# Mutating an antibody Fv against a HEPN domain-containing protein

Our target was a bacterial HEPN domain-containing protein, possibly a single domain of it.

Target (residues unprefixed): MRKDSKSFKASAEYDLQTAESMLNSGRYIYVVFMCHLSIEKMLKAIVAEVTKQIPPKTHNLIYLMKLGKVQLTQELFDFVTKINNASIVTRYPEDFSKLLDAYPKEIAQDYLNKSKEVVQCLKEDLRLKE

Starting Fv (H: heavy, L: light, each numbered sequentially): VH: QVQLQQSGPRLVRPSQTLSLTCAISGDSNEDFVIFYSWIRQSPSRGLEWLGRTFLDAPGYNKYAVSVESRITVNPDTSRNQFTLQLNSVTPEDTALYYCARTGNFLLGFYVFAYWGQGTLVTVSS VL: QSALTQPASVSGSPGQSITISCTGTSSDVRIGYYVHWYQQHPDKAPKVLLYENSFRPSGVSSRFSGSKSGNTASLTISGLQAEDQADYHCQSVDSSYNRVFGGGTKLTVL

In silico complex, binder last:
Amino acid sequence: MRKDSKSFKASAEYDLQTAESMLNSGRYIYVVFMCHLSIEKMLKAIVAEVTKQIPPKTHNLIYLMKLGKVQLTQELFDFVTKINNASIVTRYPEDFSKLLDAYPKEIAQDYLNKSKEVVQCLKEDLRLKE
Amino acid sequence: QVQLQQSGPRLVRPSQTLSLTCAISGDSNEDFVIFYSWIRQSPSRGLEWLGRTFLDAPGYNKYAVSVESRITVNPDTSRNQFTLQLNSVTPEDTALYYCARTGNFLLGFYVFAYWGQGTLVTVSS
Amino acid sequence: QSALTQPASVSGSPGQSITISCTGTSSDVRIGYYVHWYQQHPDKAPKVLLYENSFRPSGVSSRFSGSKSGNTASLTISGLQAEDQADYHCQSVDSSYNRVFGGGTKLTVL
């Protein structure tokens, strides 16, 4: 496994732990932010292995999936599209109070659970195995 | 500024294929993932989602179970449009057909913010 | 029939408040975390009235409000006006991310 792929994978795992800490602290919009960042880094780890190049500077998870030739179940793909769009809204909020209201604990918990499923699936990708 | 313009025949014979086209215009200013869908409406069933496509990744099409054996939604990124094909139609497929697009609202997902004008398709002899 | 149950019709007089319910019909079909509501006038396409349970797009009156509890979402219209006479549709996403609509509710303003 490439040195940059190992770094992206380790950083993605750290970000997922950070997401759980944000949930426990009641910082629900940052659960979504950290979950997205974790998935982004896992996809970048795969892209680095597939392309043998530094992954592009992007937050677009679908574009990274295309570059990495990643296949997910329909359920996990739908979730990845959902968190992709959520990361745009949470990064550039037009109305912060509405943003806070959109992410109660149960919603943030669901994002964390689904993100753990996605990250686990990406960690099992054979291109990340030696 | 997003607009959806529908086209296609309004009368289809039983057992034939219903084909409709939805042309998309207007700028997208976001990196949002956008889904395009076909939805139909009849007095007996109300609004019924039929299927969706994702213009940049058509391998992730998804169809309603009720029609999945007969439906194809085809994206055409070069013409900025997508089509509905519904095979082997019966009079029960008579409905007002809409194309629709997801919006850029807060979480922006699964809400149909943009709709075509509608096409009333009659299936009869 | 529809996976989400709405009353077929409701009516009210101008100035009154009414509530339209939207309930999942089985354990396989349930209202997801977010419910959307659409208003549809005769011969027009539906338009977004509320999204993500309770948020209003720009231009939608504050007379329209929404909530969700368990497997039931509610649309409340206060201060009914003649222009509120329309069909109202709820929409959710089930646990498998399938899109589901309610059967629709015809509102008559008396």
């Amino acid at each position: 496994m490439r040195k940059d792929s190992k770094s992206f994978k380790a950083s993605a795992e750290y970000d997922l732990q950070t997401a759980e800490s944000m949930l426990n602290s009641g910082r629900y919009i940052y659960v979504v932010f950290m979950c997205h960042l974790s998935i982004e880094k896992m996809l970048k780890a795969i892209v680095a292995e597939v392309t043998k190049q530094i992954p592009p500077k992007t937050h677009n998870l679908i574009y990274l999936m295309k570059l990495g030739k990643v296949q997910l179940t329909q359920e996990l793909f739908d979730f990845v599209t959902k968190i992709n769009n959520a990361s745009i809204v949470t990064r550039y909020p037009e109305d912060f109070s509405k943003l806070l209201d959109a992410y109660p604990k149960e919603i943030a918990q669901d994002y964390l659970n689904k993100s753990k499923e996605v990250v686990q699936c990406l960690k099992e990708d054979l291109r990340l195995k030696e | 500024q997003v607009q959806l313009q529908q086209s296609g025949p309004r009368l289809v014979r039983p057992s034939q294929t219903l084909s409709l086209t939805c042309a998309i215009s207007g700028d997208s200013n976001e990196d949002f993932v956008i889904f395009y869908s076909w939805i139909r409406q009849s007095p007996s069933r109300g609004l019924e989602w039929l299927g969706r496509t994702f213009l940049d990744a058509p391998g992730y099409n998804k169809y309603a179970v009720s029609v999945e054996s007969r439906i194809t939604v085809n994206p055409d990124t070069s013409r900025n449009q997508f089509t509905l094909q519904l095979n082997s139609v019966t009079p029960e497929d008579t409905a007002l057909y809409y194309c629709a697009r997801t919006g850029n609202f807060l979480l922006g997902f699964y809400v149909f913010a943009y709709w075509g004008q509608g096409t009333l398709v009659t299936v009869s002899s | 029939q529809s996976a989400l149950t709405q009353p077929a019709s409701v009516s009210g007089s101008p100035g009154q408040s009414i509530t339209i319910s939207c309930t999942g019909t089985s354990s396989d079909v349930r209202i997801g975390y977010y419910v959307h509501w659409y208003q549809q006038h005769p011969d027009k396409a539906p338009k977004v009235l509320l999204y993500e349970n309770s948020f209003r797009p720009s231009g939608v009156s504050s007379r329209f409000s929404g909530s969700k509890s368990g497997n039931t979402a509610s649309l409340t219209i206060s201060g009914l006006q003649a222009e509120d006479q329309a069909d109202y549709h709820c929409q959710s996403v089930d646990s498998s991310y399938n899109r589901v609509f309610g059967g629709g509710t015809k509102l008559t303003v008396l």

Every structure and binding outcome here was computed rather than measured.

## H:F32S/H:F109L

The predicted binding verdict for H:F32S/H:F109L: worsened. H:F32, in CDR-H1, had rested against N85, I88 and V89, whereas serine only grazed N84 and N85. In CDR-H3, H:L109 kept K82 and added T81 and N85. We might therefore suspect the lost CDR-H1 ring, though neither mutation was tested alone.

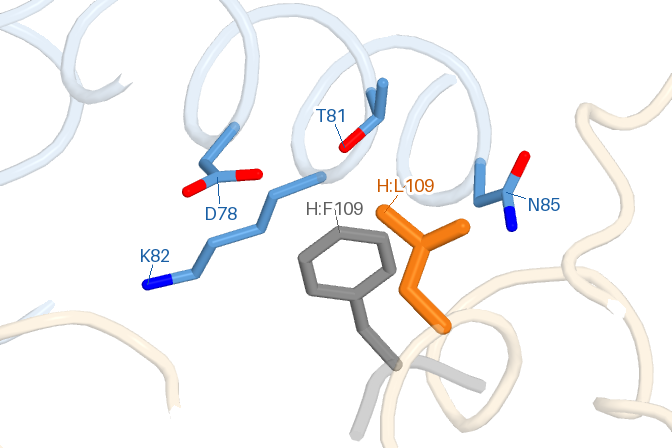
H:F109L near D78, T81, K82 and N85, with the old side chain gray, the new one orange and target residues blue. The close-ups each come from a single predicted structure, whose polar contacts are dashed; the discussion ignores those that don't recur across predictions.

## H:Y60S/H:F109I/L:Y33K

For H:Y60S/H:F109I/L:Y33K, the computed call was greatly weakened binding relative to the parent sequence, the best design so far. H:Y60, in CDR-H2, had hydrogen-bonded to Q71 and leaned on F77. H:F109 had met K82, and L:Y33, in CDR-L1, had met I107 and D110. Removing these rings plausibly cost packing, but no reliable pose emerged to check.

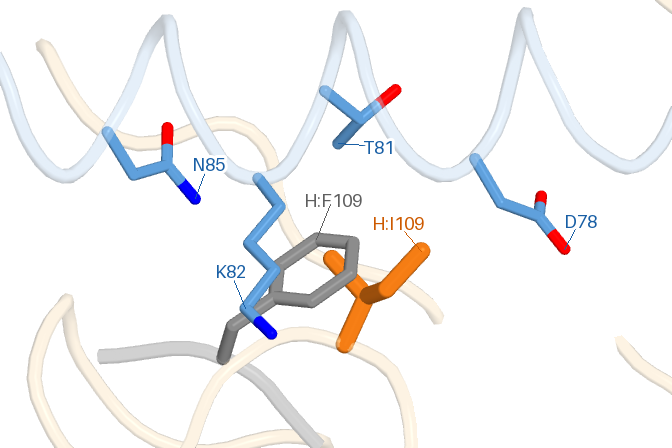
H:F109I with target D78, T81, K82 and N85.

## H:Y60N/H:L106N/H:F109Y

Under H:Y60N/H:L106N/H:F109Y, predicted binding was far worse. This mutant could not be placed confidently either. Polar asparagines replaced the ring against F77 and the CDR-H3 leucine against V89 and L99, probably a poor match for those greasy surfaces. The effect of adding a hydroxyl near K82 remained unknown.

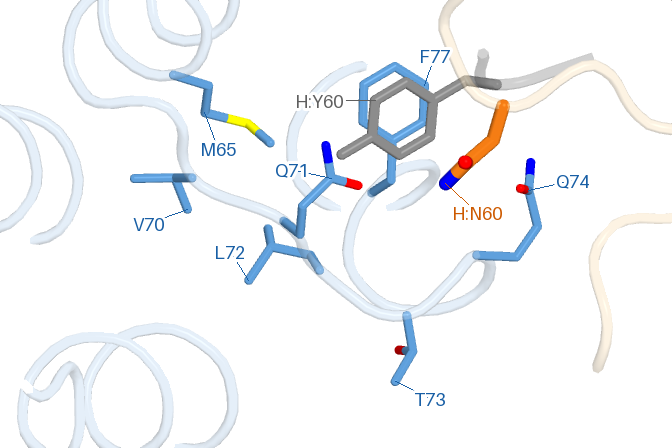
H:Y60N, overlaid on the parent's pose, near target Q71, L72 and F77.

## H:D56N/H:F109V

The modelled verdict on H:D56N/H:F109V: binding worsened. H:N56, in CDR-H2, lost a faint contact with K66, and H:V109 met D78 and T81 instead of K82. L:R99 gained a salt bridge to D78, apparently too little to compensate as H:F54 left F77, H:L107 left Y103 and the Q71 hydrogen bond broke.

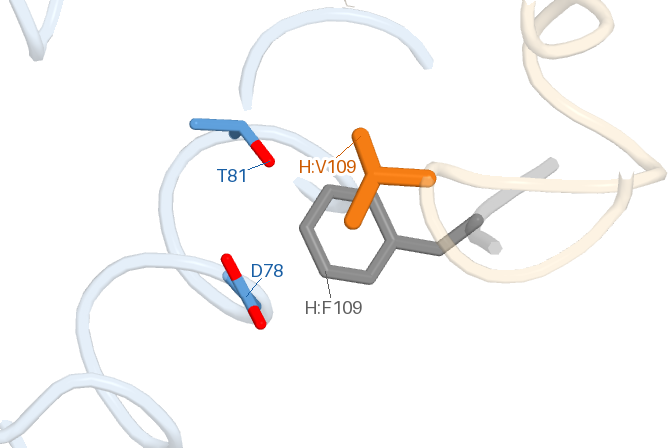
H:F109V by target D78 and T81, with the parent overlaid on the new pose.

## H:V33S/H:L107T

With H:V33S/H:L107T, binding was predicted to weaken relative to the parent sequence. H:V33 had nestled against I62 and T81, its backbone hydrogen-bonding to N85. Serine kept T81 and bonded to N84 but lost I62, while H:T107 let go of Y103. The pose shifted and H:F32 lost packing too, suggesting that these nonpolar side chains had helped seat the loops.

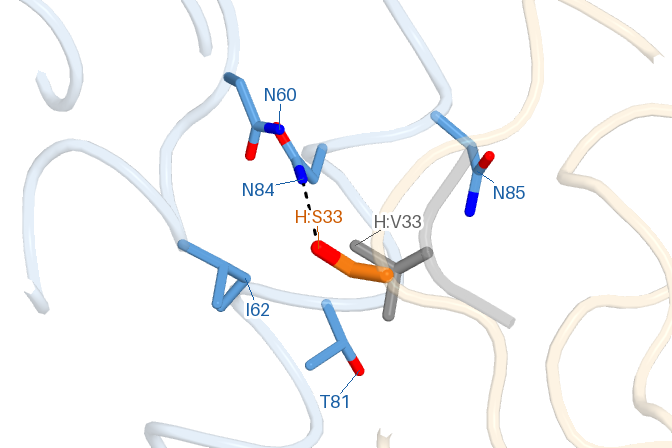
H:V33S among target I62, T81, N84 and N85.

## H:F32I/H:F35Y/L:F55Y

Under H:F32I/H:F35Y/L:F55Y, computed binding was worse. H:I32 held N85 but not I88 or V89, so hydrophobicity alone may not have replaced the ring's reach. H:Y35 traded packing against T81 for a hydrogen bond. In CDR-L2, L:Y55 retained K98 but lost D101 and A102.

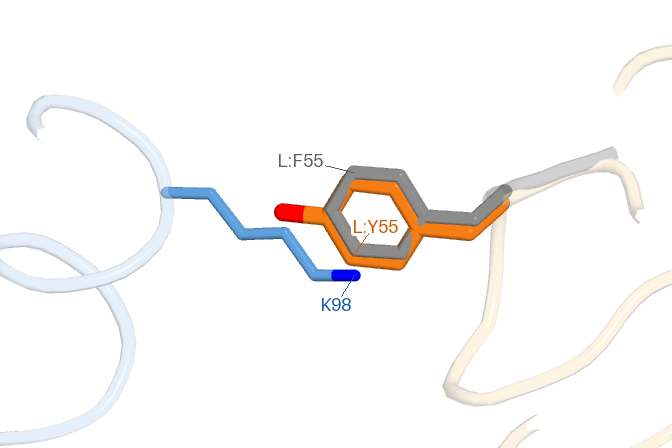
L:F55Y beside target K98, with the parent overlaid on the new pose.

## H:F54R/H:Y60T

The predicted verdict for H:F54R/H:Y60T: binding worsened sharply. Both CDR-H2 rings had pressed against F77, and a charged arginine and a short threonine were presumably poor partners for it. Without a trustworthy pose, that remained an inference.

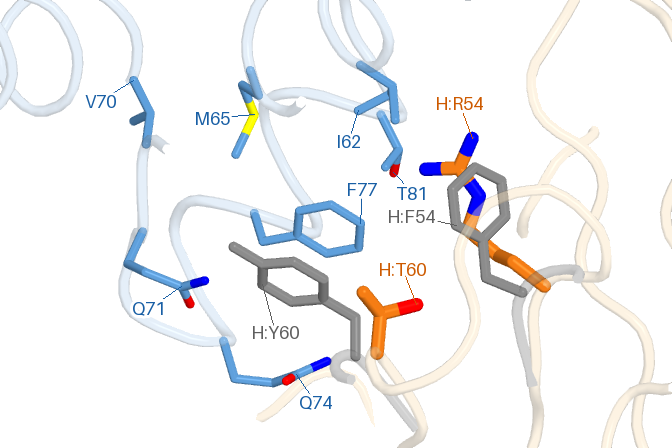
H:F54R/H:Y60T, overlaid on the parent's pose, near target I62, Q71 and F77.

## H:D31E/H:D56I/L:Y97N

For H:D31E/H:D56I/L:Y97N, the computed call was improved binding relative to the parent sequence. H:D56 had merely brushed K66, whereas isoleucine packed against I62. In CDR-L3, L:N97 exchanged tyrosine's contacts with E75 and D78 for a hydrogen bond to D78. H:E31 stayed peripheral.

The pose shifted, bringing H:A57 onto F77 and taking H:F35 off T81, while H:Y60 bonded to the L72 backbone instead of Q71. Better hydrophobic coverage may have helped, but we could not credit any single mutation. This mutant became the parent sequence.

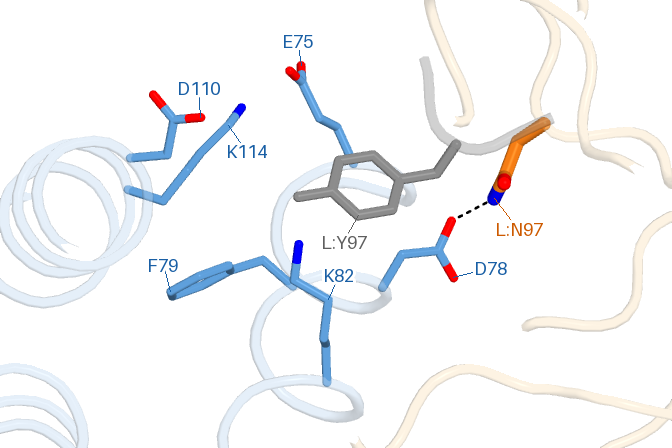
L:Y97N with target E75, D78 and K82.

## H:A57V/H:F109E/H:Y110Q

Under H:A57V/H:F109E/H:Y110Q, predicted binding was worse. H:V57 moved from F77 to I62, which H:I56 lost, perhaps through crowding. H:E109 lay against K82 without forming a salt bridge, and H:Q110 gave up tyrosine's hydrogen bond to T81. Regaining the H:Y60 bond to Q71 was not enough.

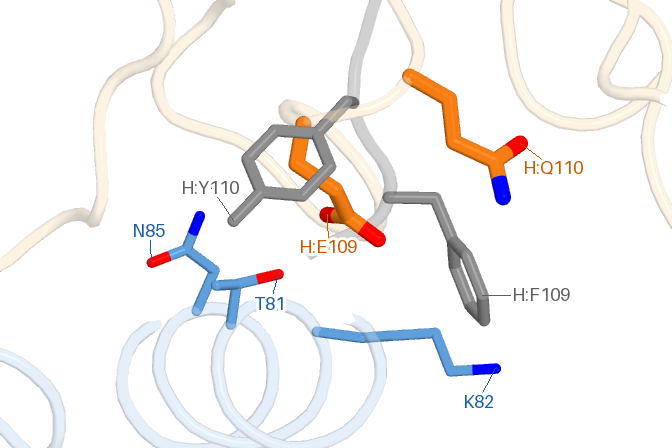
H:F109E/H:Y110Q near target T81, K82 and N85, with the parent overlaid on the new pose.

## H:Y60M/H:L106M

The modelled verdict on H:Y60M/H:L106M: binding worsened greatly. H:M60 still reached F77 but lost the hydrogen bond to L72, while H:M106 was marginal, like the leucine before it. As the pose moved, H:I56 left I62 and H:A57 left F77. Tyrosine's rigid ring and hydroxyl may have positioned the whole loop.

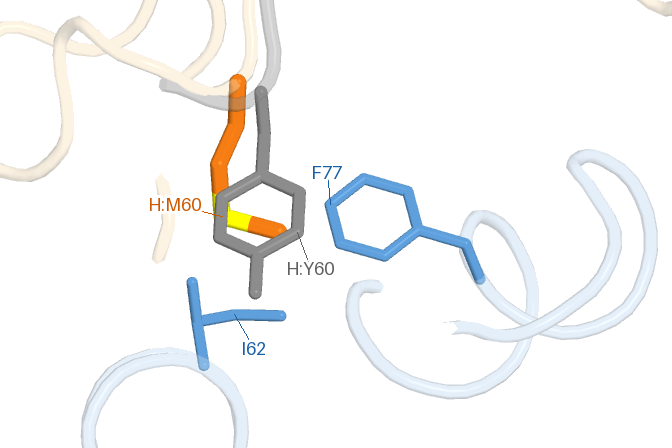
H:Y60M near target I62 and F77, with the parent overlaid on the new pose.

## H:F32E/H:R52Q/L:N97Q

With H:F32E/H:R52Q/L:N97Q, binding was predicted to weaken relative to the parent sequence. H:E32 kept only I88. H:R52, in CDR-H2, had formed a salt bridge with D78 and a hydrogen bond with Q74, and L:N97 had also bonded to D78. Neither glutamine held a stable contact, and a renewed bridge from framework H:K62 to D78 apparently could not cover the losses.

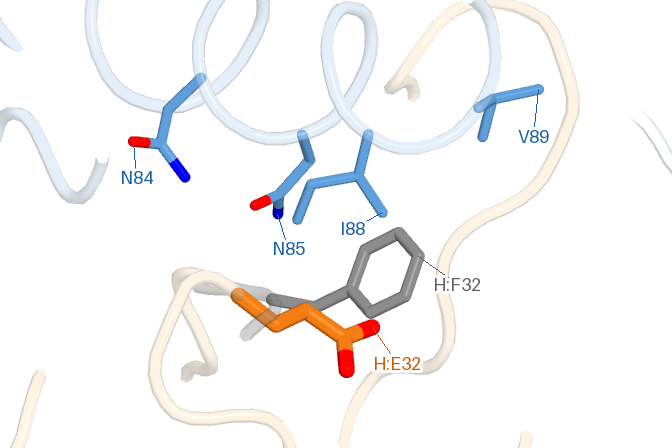
H:F32E facing target N84, N85, I88 and V89.

## H:E31N/H:F32Q/H:L107K

Under H:E31N/H:F32Q/H:L107K, computed binding was much worse. H:N31 gained a backbone hydrogen bond to N84 in a shifted pose, but H:Q32 only skimmed the surface, and H:K107 abandoned A102 and Y103. Polar replacements at both hydrophobic patches probably outweighed that bond.

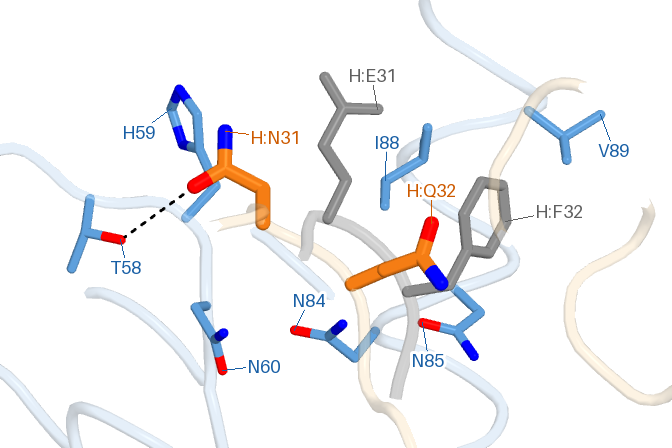
H:E31N/H:F32Q near target N60, N84, N85 and I88.

## H:L106G/H:Y110R

The predicted binding verdict for H:L106G/H:Y110R: roughly steady. H:L106 had only brushed V89, K98 and L99, so glycine perhaps had little to lose. H:R110 gave up the T81 hydrogen bond and put positive charge near K82, possibly offset by new H:F109 packing against N85 and A86. The parent sequence stayed.

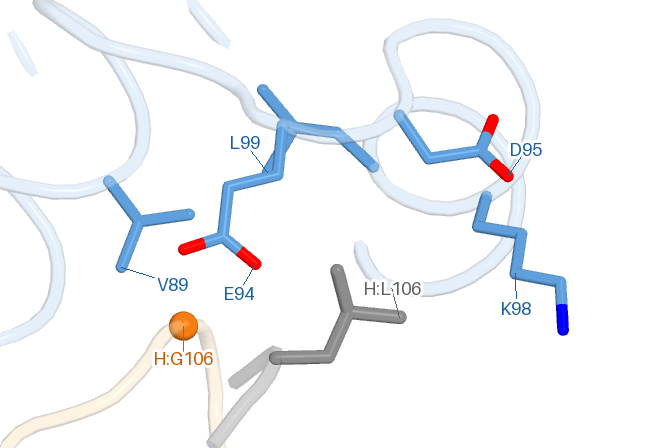
H:L106G near target V89, E94, K98 and L99.

## H:E31D/H:F32D/H:L106P

For H:E31D/H:F32D/H:L106P, the computed call was far weaker binding than the parent sequence's. H:D31 simply restored a peripheral starting residue. However, H:D32 replaced the ring against I88 and V89 with a charge, and proline may have constrained CDR-H3 where glycine had been tolerated. No dependable pose emerged to separate these explanations.

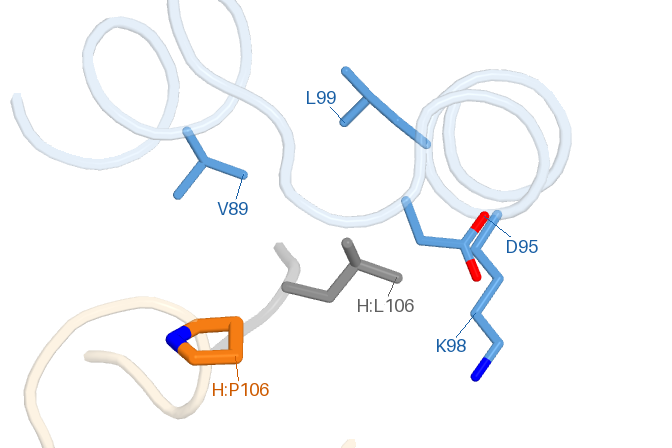
H:L106P, overlaid on the parent's pose, near target V89, K98 and L99.

## H:Y60L/L:Y33D/L:N97G

Under H:Y60L/L:Y33D/L:N97G, predicted binding was far worse. H:L60 lost both L72 and F77, L:G97 lost the D78 hydrogen bond, and L:D33 dropped a slight contact with E106. The pose shifted, again pulling H:I56 off I62 and H:A57 off F77, consistent with an anchoring role for H:Y60.

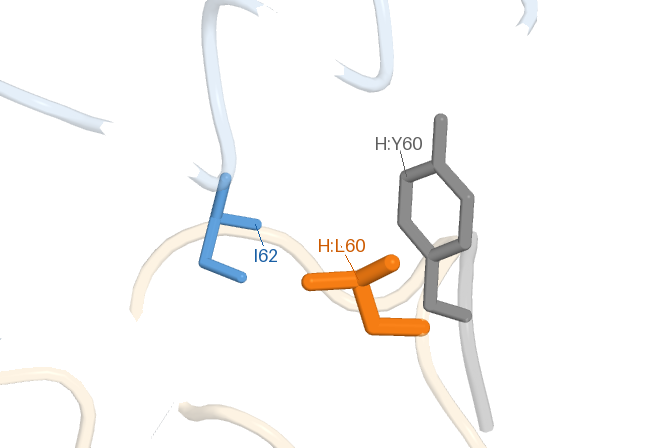
H:Y60L beside target I62, with the parent overlaid on the new pose.

## H:F54I/H:G108R

The modelled verdict on H:F54I/H:G108R: binding improved. H:I54 kept a nonpolar contact with F77 and released T81, which H:F35 picked up. In CDR-H3, where glycine had made no lasting contact, H:R108 hydrogen-bonded to the A102 backbone. H:I56 also gained Y63, although H:F32 lost V89, and the H:R52–Q74 and H:Y110–T81 bonds disappeared. Arginine's reach combined with preserved hydrophobic packing may explain the gain. Both mutations were kept.

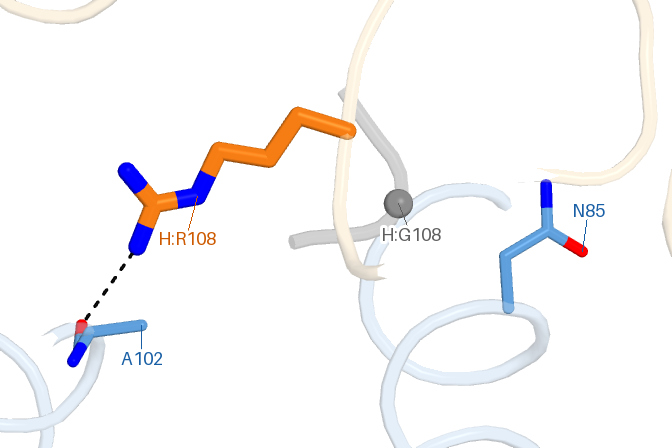
H:G108R with target N85 and A102.

## The resulting design

The best design carried H:D31E/H:F54I/H:D56I/H:G108R/L:Y97N and was predicted to bind far better than the start, with a confidently modelled interface.

Its sequence: VH: QVQLQQSGPRLVRPSQTLSLTCAISGDSNEEFVIFYSWIRQSPSRGLEWLGRTILIAPGYNKYAVSVESRITVNPDTSRNQFTLQLNSVTPEDTALYYCARTGNFLLRFYVFAYWGQGTLVTVSS VL: QSALTQPASVSGSPGQSITISCTGTSSDVRIGYYVHWYQQHPDKAPKVLLYENSFRPSGVSSRFSGSKSGNTASLTISGLQAEDQADYHCQSVDSSNNRVFGGGTKLTVL

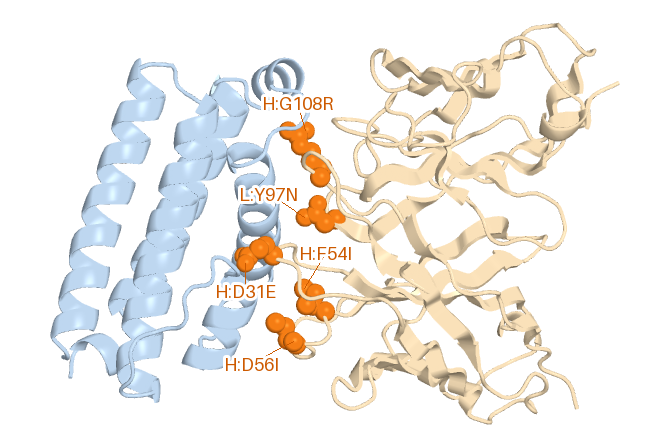
The final complex, with the target pale blue, the binder pale orange and mutated side chains as orange spheres.

## What the predictions favored

So what did this target want? The predictions favored hydrophobic cover for I62, Y63 and F77, supplied by H:I54, H:I56, a small H:A57 and H:Y60, which combined ring packing with hydrogen bonding. They also favored aromatic H:F32 against N85 and I88, nonpolar H:V33 and H:F35 around T81, and H:L107 against A102 and Y103. Polar partners completed the site: positively charged H:R52 and H:K62 for D78, and H:R108 for the A102 backbone.

The predictions argued against replacing H:Y60, since every mutant lacking it fared far worse. They also disfavored small or polar substitutes for H:F32, H:V33 and H:L107. Replacing H:F109 always accompanied a decline, although it was not among the final contacts. Because mutations always came in groups, these preferences remained inferences about individual positions.